# Mutational analysis of an antibody Fv designed against acylphosphatase

The target was an acylphosphatase from Apilactobacillus: MSNKSINVIVKGIVQGVGYRVTVKRIANELNIVGTVQNLKNGNVKIVAAGNSNKIEKFITLIKNNPTPFSKVDDISIESNYQNNNKYSDFKIII

The starting binder was an antibody Fv: VH: QITLKESGPTLVKPTQTLTLTCTFSGFSLSTSGVIVSWIRQPPGKALEWLASILSYDTKAYNPSLKSRLTVTKDTSKNQVVLTMTNMDPVDTATYYCARIEGDALAYWGQGTLVTVSS VL: DIQMTQSPSSLSTSVGDRVTITCRASQDIEVILAWYQQKPGKAPKLLIYDAIILQSGVASRFSGSGSGTDFTFTISSLQPEDVATYFCQQNVKAPLTFGQGTKLEIK

In silico complex, binder last:
């Protein structure tokens, strides 16, 4: 298994609904490092790095409405192979 | 430019149902991601969250009051309606509607005082 | 439920003084904390969100700090117009909960 690093933009009802905190908890459970932040346009940006299998599980969980009131309308994912060693934990940033 | 205004009765009797309307301007309730909340404040006391509404089908209620609360929205009128059943004198409070932006209540109505007494 | 506890409940100090108000959450809320100002007879006004970010149009003498469970709100130099009640609020988990407030007065 290889490591994978991704940048993710999440669109929908994803601010004000506990989404950032839940993304961090999922990342920690899967040993994923990186960041999550609210964007001014209402979207959420996620940087995630970890084991490829865990990253695929992470993507599945964060798009399947991980809080009672979140609704993910669209998710955009691109590889970010330059950041594999940049992070030591997973943080909510502002 | 964004404003919210509460309207409804200022005096209700015990056991009656309270209906409050929040009317918005400067944004549309049909806009994706809009979250509107109802909050109350008894005189001299802490704020208490009552309910939030995100869409016709997505609503959140304070568990301690859930059996008494209904929140709905009417996008054609740009309104959110709160209904609270079985009013009691302890429910006397100023009632606010507010809009969440990000994870904070960024826009508040002026509030309406509702007094519950015989 | 996440309980929010503020300290002190009231504070009387002089114009120009530094004011510090604390807020403690009963559970880890990361940085998902807001600070509000409420003057008598008025709706609350958002001052600070995400624990540290000033809302647009808010004076720079207001600031916030902290993460996790312990948060601080500071007025660097108290002005007469800052007489109000201040309170924190978490938006991590419903029910949304508020601190009991700190009444700030000028002596």
């Amino acid at each position: 298994m290889s490591n994978k690093s991704i940048n993710v933009i999440v669109k929908g009802i994803v601010q004000g609904v506990g989404y950032r905190v839940t993304v961090k908890r999922i990342a920690n459970e899967l040993n994923i490092v990186g960041t999550v932040q609210n964007l001014k346009n209402g979207n959420v940006k996620i940087v995630a790095a970890g084991n490829s299998n865990k990253i695929e599980k992470f993507i599945t969980l964060i798009k399947n409405n991980p809080t009672p009131f979140s609704k993910v309308d669209d998710i955009s994912i691109e590889s970010n192979y330059q950041n594999n060693n940049k992070y030591s934990d997973f943080k909510i940033i502002i | 430019q964004i404003t919210l205004k509460e309207s409804g009765p200022t005096l209700v009797k015990p056991t009656q149902t309270l209906t409050l309307t929040c009317t918005f301007s400067g944004f549309s309730l049909s806009t994706s991601g809009v979250i509107v909340s109802w909050i109350r404040q008894p005189p001299g006391k802490a704020l208490e969250w009552l309910a939030s509404i995100l869409s016709y089908d997505t609503k959140a209620y304070n568990p301690s009051l859930k059996s008494r609360l209904t929140v709905t929205k009417d996008t054609s009128k740009n309104q959110v309606v709160l209904t609270m059943t079985n009013m009691d004198p302890v429910d006397t409070a100023t009632y606010y509607c507010a809009r969440i932006e990000g994870d904070a209540l960024a826009y508040w109505g002026q509030g309406t005082l509702v007094t519950v007494s015989s | 439920d996440i309980q929010m506890t503020q300290s002190p409940s009231s504070l009387s100090t002089s114009v120009g003084d530094r004011v510090t108000i604390t807020c403690r959450a009963s559970q880890d809320i990361e940085v998902i904390l807001a600070w509000y100002q409420q003057k008598p007879g008025k709706a609350p006004k958002l001052l600070i969100y995400d624990a540290i970010i000033l809302q647009s149009g808010v004076a720079s003498r207001f600031s916030g700090s902290g993460s996790g469970t312990d948060f601080t709100f500071t007025i660097s130099s108290l002005q007469p117009e800052d007489v109000a009640t201040y309170f924190c609020q978490q938006n991590v988990k419903a029910p949304l909960t508020f601190g009991q407030g700190t009444k700030l007065e000028i002596k």

The site centred on the target loop Q15 to G18. Around it lay a helix bearing R20, V21 and K24, strand residues including I13, N38, K71 and D73, a loop carrying F69, and the C-terminal I92 and I94. Binder residues are prefixed VH or VL and numbered sequentially along each chain, not by an antibody scheme; residues without a prefix belong to the target.

All structures and outcomes came from computation, and none was measured in an experiment. Each mutant was made from, and compared with, the best design so far, called the working design.

Mutant 1 carried VH I35->Q/VL V31->K. The isoleucine, in CDR-H1, had rested against G16, while the valine, in CDR-L1, had only grazed I92. Predicted affinity fell sharply, and the starting design was kept. The mutant could not be placed reliably on the target. A polar amide may have suited the close fit against G16 poorly, but the added lysine could also have been responsible.

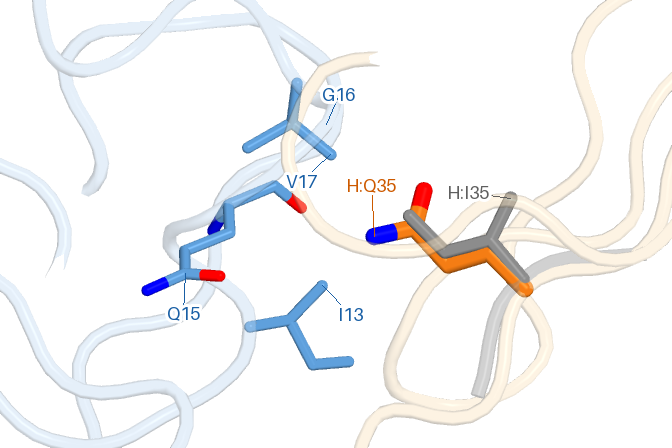
VH I35->Q overlaid on the earlier design's pose, with the old side chain gray, the new one orange, and target residues I13, Q15, G16 and V17 blue. In every panel, a dashed line is a polar contact in that particular model; the description keeps to bonds found in a majority of the models.

Mutant 2 combined VH G102->S/VL E30->Q. The CDR-H3 glycine had shared a backbone hydrogen bond with G16, and the CDR-L1 glutamate had lain against K24 and I92, forming a salt bridge with the lysine. There was a large fall in predicted affinity, and both mutations were dropped. No dependable complex emerged. Serine may have crowded the backbone contact, and glutamine lacked the charge to pair with K24, but the two effects could not be separated.

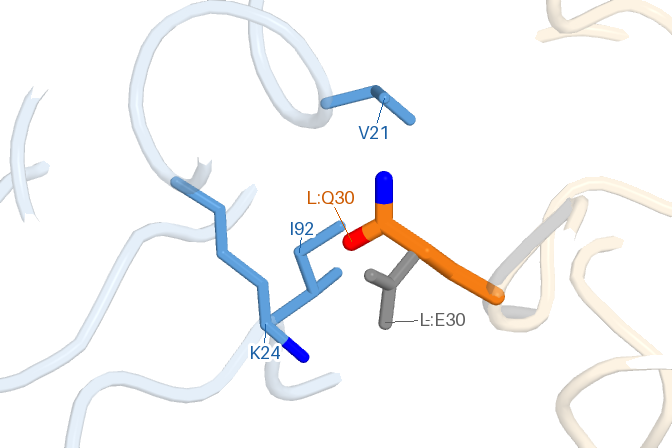
VL E30->Q overlaid on the earlier pose, beside target V21, K24 and I92.

Mutant 3 had one mutation, VH D103->F. This CDR-H3 aspartate had made a salt bridge with R20 and hydrogen bonds to N38 and the backbone of G16. Predicted affinity fell steeply, so the aspartate stayed. The mutant's position on the target was uncertain. A phenyl ring could replace none of these polar bonds and was probably too bulky for the space.

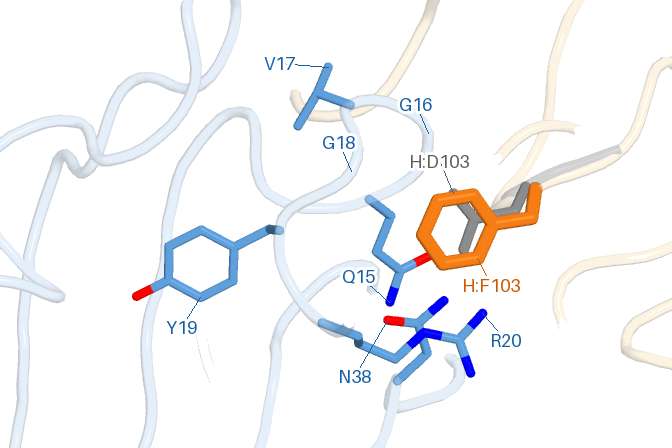
VH D103->F overlaid on the earlier pose, among target Q15 to R20 and N38.

Mutant 4 carried VH D103->H/VL N91->Q, replacing the same partner of G16, R20 and N38 along with a CDR-L3 asparagine that had brushed G16. Predicted affinity again fell far, and the pair was discarded. The model gave no trustworthy arrangement. Histidine can form hydrogen bonds but offers no negative charge to R20, which suggested that polarity alone was insufficient, although the light-chain mutation may have contributed.

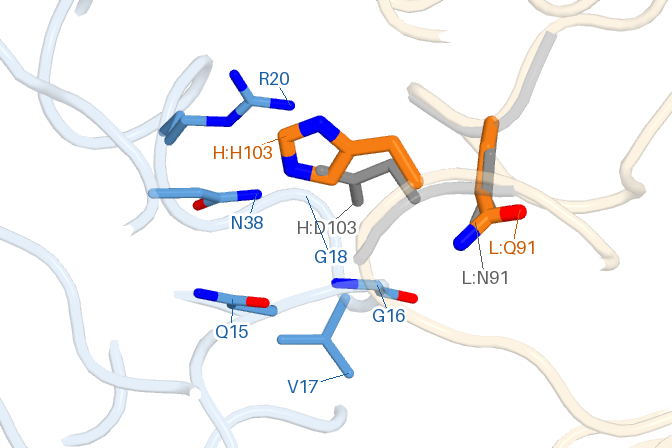
VH D103->H/VL N91->Q overlaid on the earlier pose, with target Q15 to G18, R20 and N38.

Mutant 5 introduced VL V92->Y in CDR-L3, where valine had packed against V21 of the target helix. A large fall in predicted affinity followed, and valine was retained. New contacts could not be assigned with confidence. The likeliest explanation was that a long, rigid aromatic side chain did not fit where a small aliphatic one had met the helix.

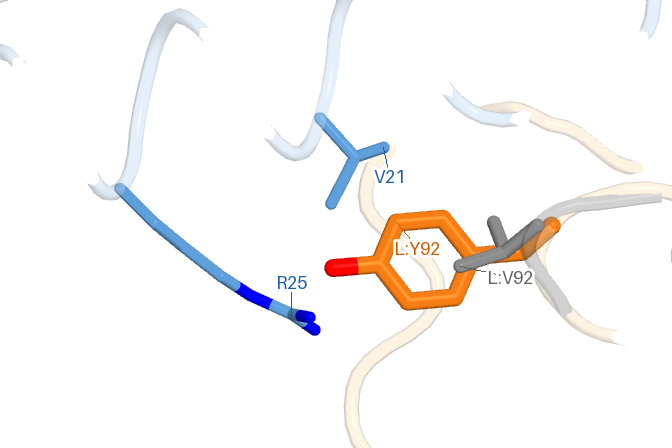
VL V92->Y overlaid on the earlier pose, near target V21 and R25.

Mutant 6 combined VH G33->Y/VL E30->D. The CDR-H1 glycine had scarcely reached I13, and the glutamate had touched I92 and paired with K24. Predicted affinity rose, and this became the working design. VH Y33 packed against I13, while VL D30 kept the salt bridge and the I92 contact. Elsewhere, VH T58 gained a hydrogen bond to K71, and VL I32 met V21. Either the added surface over I13 or the shorter, less flexible acid could have accounted for the gain.

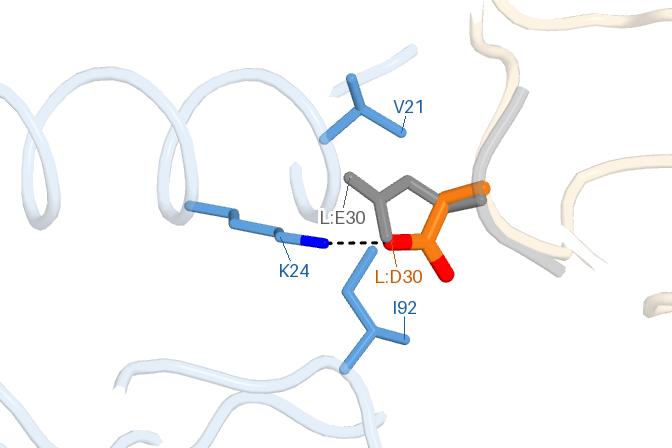
VL E30->D with target V21, K24 and I92.

Mutant 7 carried VH S52->I/VH G102->S. In the working design, the CDR-H2 serine lay against F69 and the glycine was hydrogen-bonded to G16. Predicted affinity fell, and neither mutation was kept. VH I52 found no stable partner, and VH S102 lost the backbone bond, merely skimming Q15 and N38. VH I35 shifted from F69 to G16, VH Y56 reached I13 and K71, and VH T58 lost its bond to K71. Both mutants containing VH S102 had fared poorly, suggesting a need for glycine, though neither tested it alone.

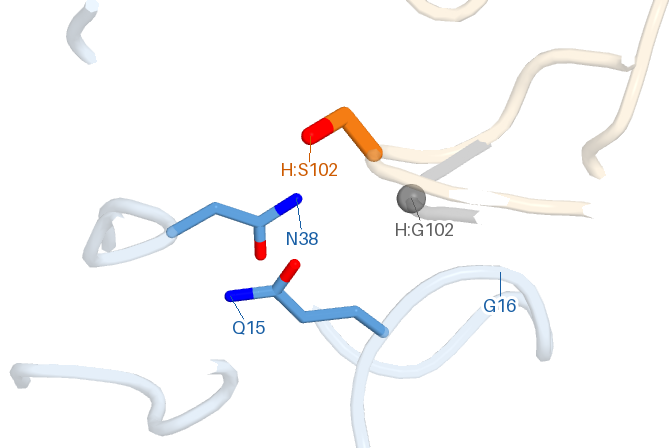
VH G102->S with target Q15, G16 and N38.

Mutant 8 introduced VL D30->T, at the residue that had paired with K24 and touched I92. Predicted affinity fell heavily, so aspartate remained. The complex could no longer be modelled with confidence. Because glutamate and aspartate had both supported the interface, whereas mutants bearing glutamine or threonine had not, a negative charge facing K24 appeared to be the important feature.

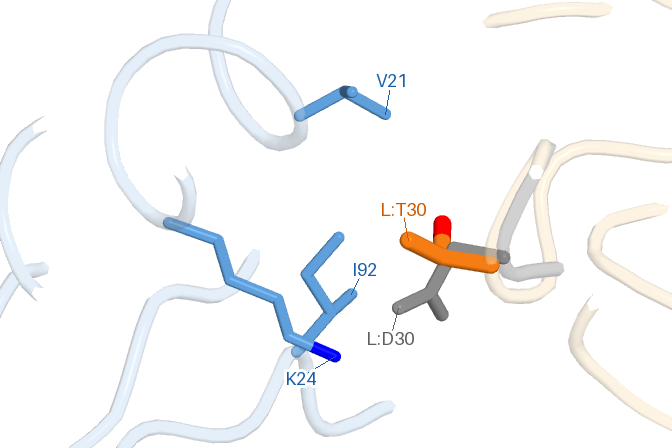
VL D30->T with target V21, K24 and I92.

Mutant 9 carried VH Y56->D, at a CDR-H2 tyrosine with no consistent target contact. Predicted affinity rose, and the mutation entered the working design. The aspartate packed against I13 and K71, and VH Y33 gained contacts with K11 and G12 and a hydrogen bond to D73. VH I35 and VH S52 left F69, and the bond from VH T58 to K71 disappeared. A small acid probably suited the positive charge of K71, although no salt bridge was seen, and it may have let the neighbouring loops settle differently.

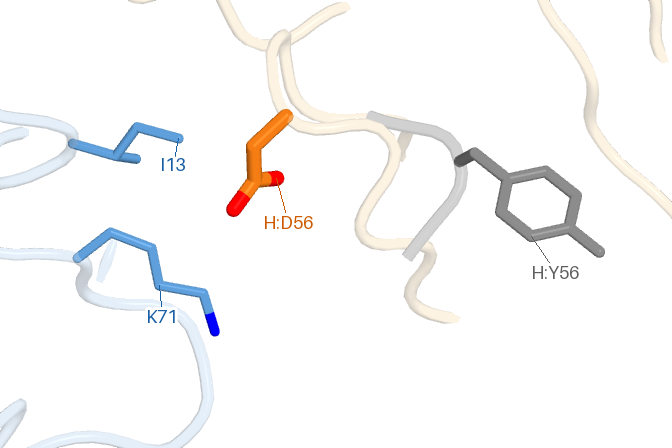
VH Y56->D with target I13 and K71, the earlier binder overlaid on the new pose.

Mutant 10 combined VH Y33->F/VH T58->Y. The tyrosine had covered K11, G12, I13 and D73, with a hydrogen bond to the last, and the CDR-H2 threonine had touched F69. Predicted affinity fell sharply, leaving the working design unchanged. No reliable structure was available to show why. A bulky ring at VH 58 may have collided with F69; the hydroxyl at VH 33 was also lost, but this pair could not show whether that mattered.

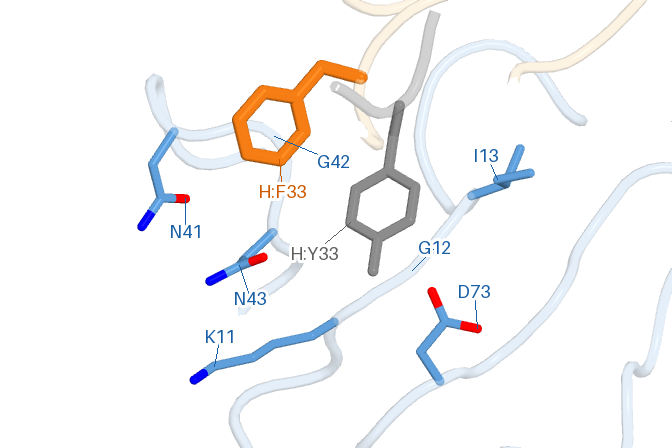
VH Y33->F with target K11 to I13, N41 to N43 and D73.

Mutant 11 introduced VH E101->D, shortening a CDR-H3 side chain that had made no lasting contact with the target. The result was a fall in predicted affinity, and glutamate was kept. Aspartate made no lasting contact either, so the interface did not explain the loss. An effect on the shape of CDR-H3 was possible.

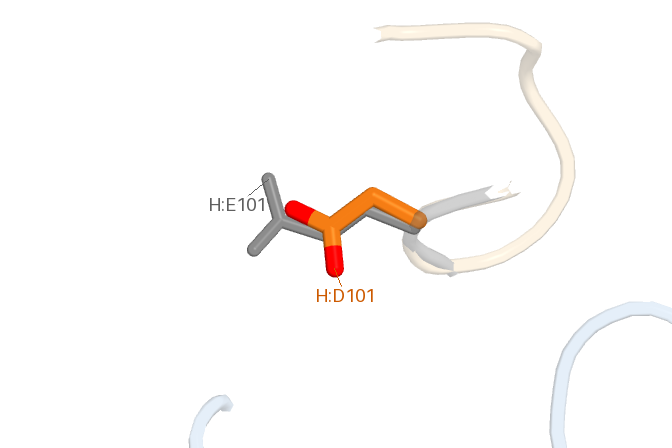
VH E101->D, with no target residue near enough to be drawn.

Mutant 12 carried VH L54->H/VL V31->L. The CDR-H2 leucine had packed against I13 and F69, and the valine against I92. Predicted affinity fell, and the mutant was set aside. VH H54 kept both partners and VL L31 reached I94 as well as I92, so lost contacts were not the evident cause. A polar imidazole may have matched the hydrophobic patch less well, though the larger light-chain residue could have shared the blame.

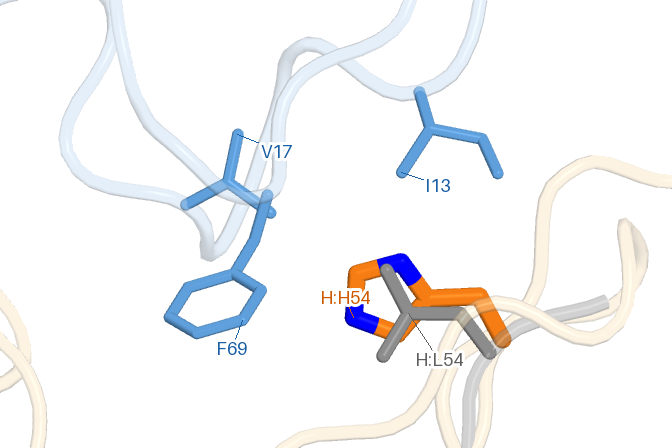
VH L54->H with target I13, V17 and F69.

Mutant 13 combined VH L54->F/VH T58->K, changing the leucine that lay on I13 and F69 and the threonine beside F69. Predicted affinity rose, and both mutations were carried forward. VH F54 touched V17 in addition to I13 and F69, while VH K58 maintained the F69 contact. Phenylalanine plausibly filled the hydrophobic patch more fully, and flexible lysine may have fitted where tyrosine could not, but neither mutation was tested alone.

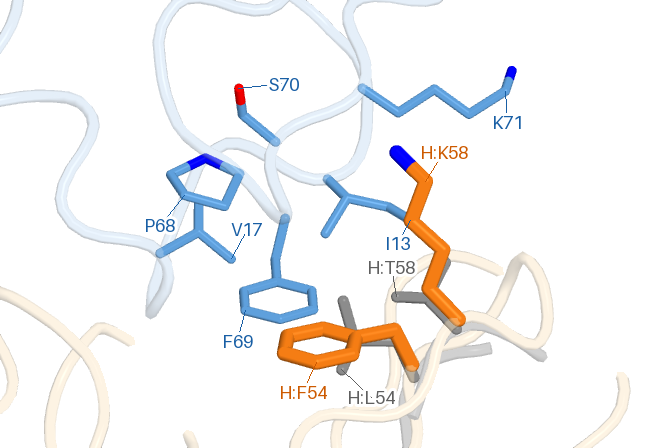
VH L54->F/VH T58->K with target I13, V17 and P68 to K71.

Mutant 14 introduced VL V92->L at the contact with V21. Predicted affinity was essentially unchanged, and the working design kept valine. Leucine also packed against V21, as VL D30 now did. Taken with the tyrosine mutant, this suggested room for a slightly larger aliphatic residue, but no benefit from it.

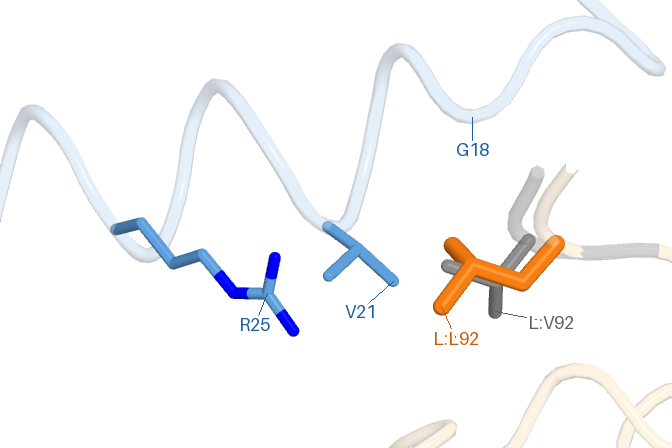
VL V92->L with target G18, V21 and R25.

Mutant 15 carried VH Y33->N, removing the ring that had lain across K11, G12 and I13 and the hydroxyl bonded to D73. Predicted affinity held about level, and tyrosine was retained. Asparagine instead hydrogen-bonded to the backbone of N41 and touched G42, which may have compensated. The D73 bond thus appeared dispensable, casting more suspicion on VH T58->Y in mutant 10.

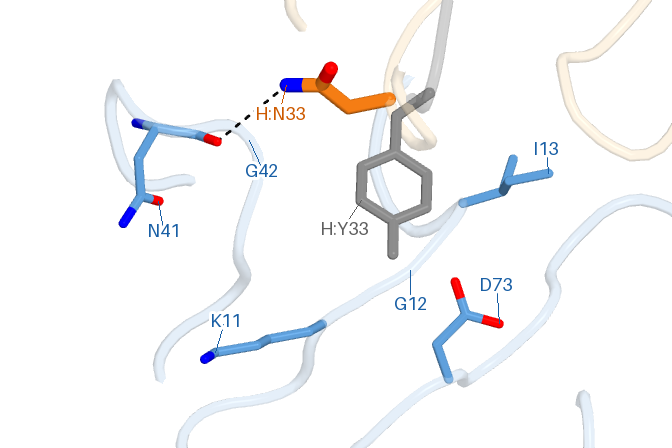
VH Y33->N with target K11 to I13, N41, G42 and D73.

The best design overall was mutant 13: VH: QITLKESGPTLVKPTQTLTLTCTFSGFSLSTSYVIVSWIRQPPGKALEWLASIFSDDKKAYNPSLKSRLTVTKDTSKNQVVLTMTNMDPVDTATYYCARIEGDALAYWGQGTLVTVSS VL: DIQMTQSPSSLSTSVGDRVTITCRASQDIDVILAWYQQKPGKAPKLLIYDAIILQSGVASRFSGSGSGTDFTFTISSLQPEDVATYFCQQNVKAPLTFGQGTKLEIK

It differed from the start by VH G33->Y/VH L54->F/VH Y56->D/VH T58->K/VL E30->D. Its predicted affinity was far higher, and its interface was modelled with confidence.

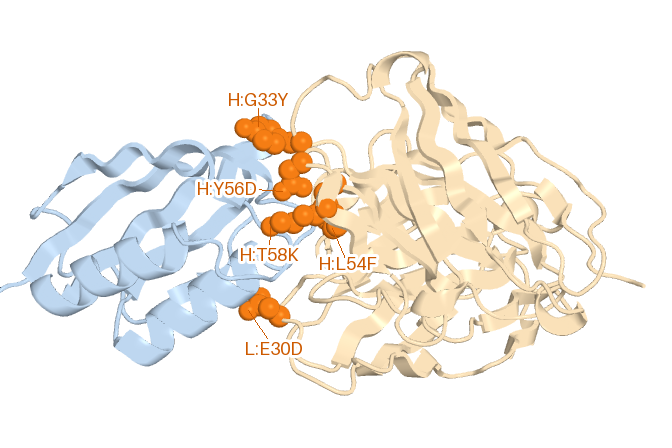
The final complex, with the target pale blue, the binder pale orange and the side chains that differ from the start shown as orange spheres.

For this target, the predictions favored acids facing the basic residues of the site. The clearest cases were VH D103, which engaged R20, N38 and the G16 backbone, and an acid at VL 30 opposite K24. Aspartate at VH 56, beside K71, was also preferred to tyrosine. Against the central loop, the better designs kept VH G102 and VH I35, although the evidence for both came from double mutants.

Around these positions, the predictions favored nonpolar packing of the right size: a large hydrophobic residue at VH 54 over I13, V17 and F69, accompanied by lysine at VH 58, and valine or leucine at VL 92 against V21. VH 33 accepted tyrosine or asparagine. VL D50 paired with R20, and VL I52 and VL I53 covered I94, but these were never varied. The changes to avoid were removing the charge at VH 103 or VL 30, placing tyrosine at VL 92 and shortening VH E101, and, less certainly, adding a side chain at VH 102, a polar residue at VH 35 or VH 54, or a bulky ring at VH 58.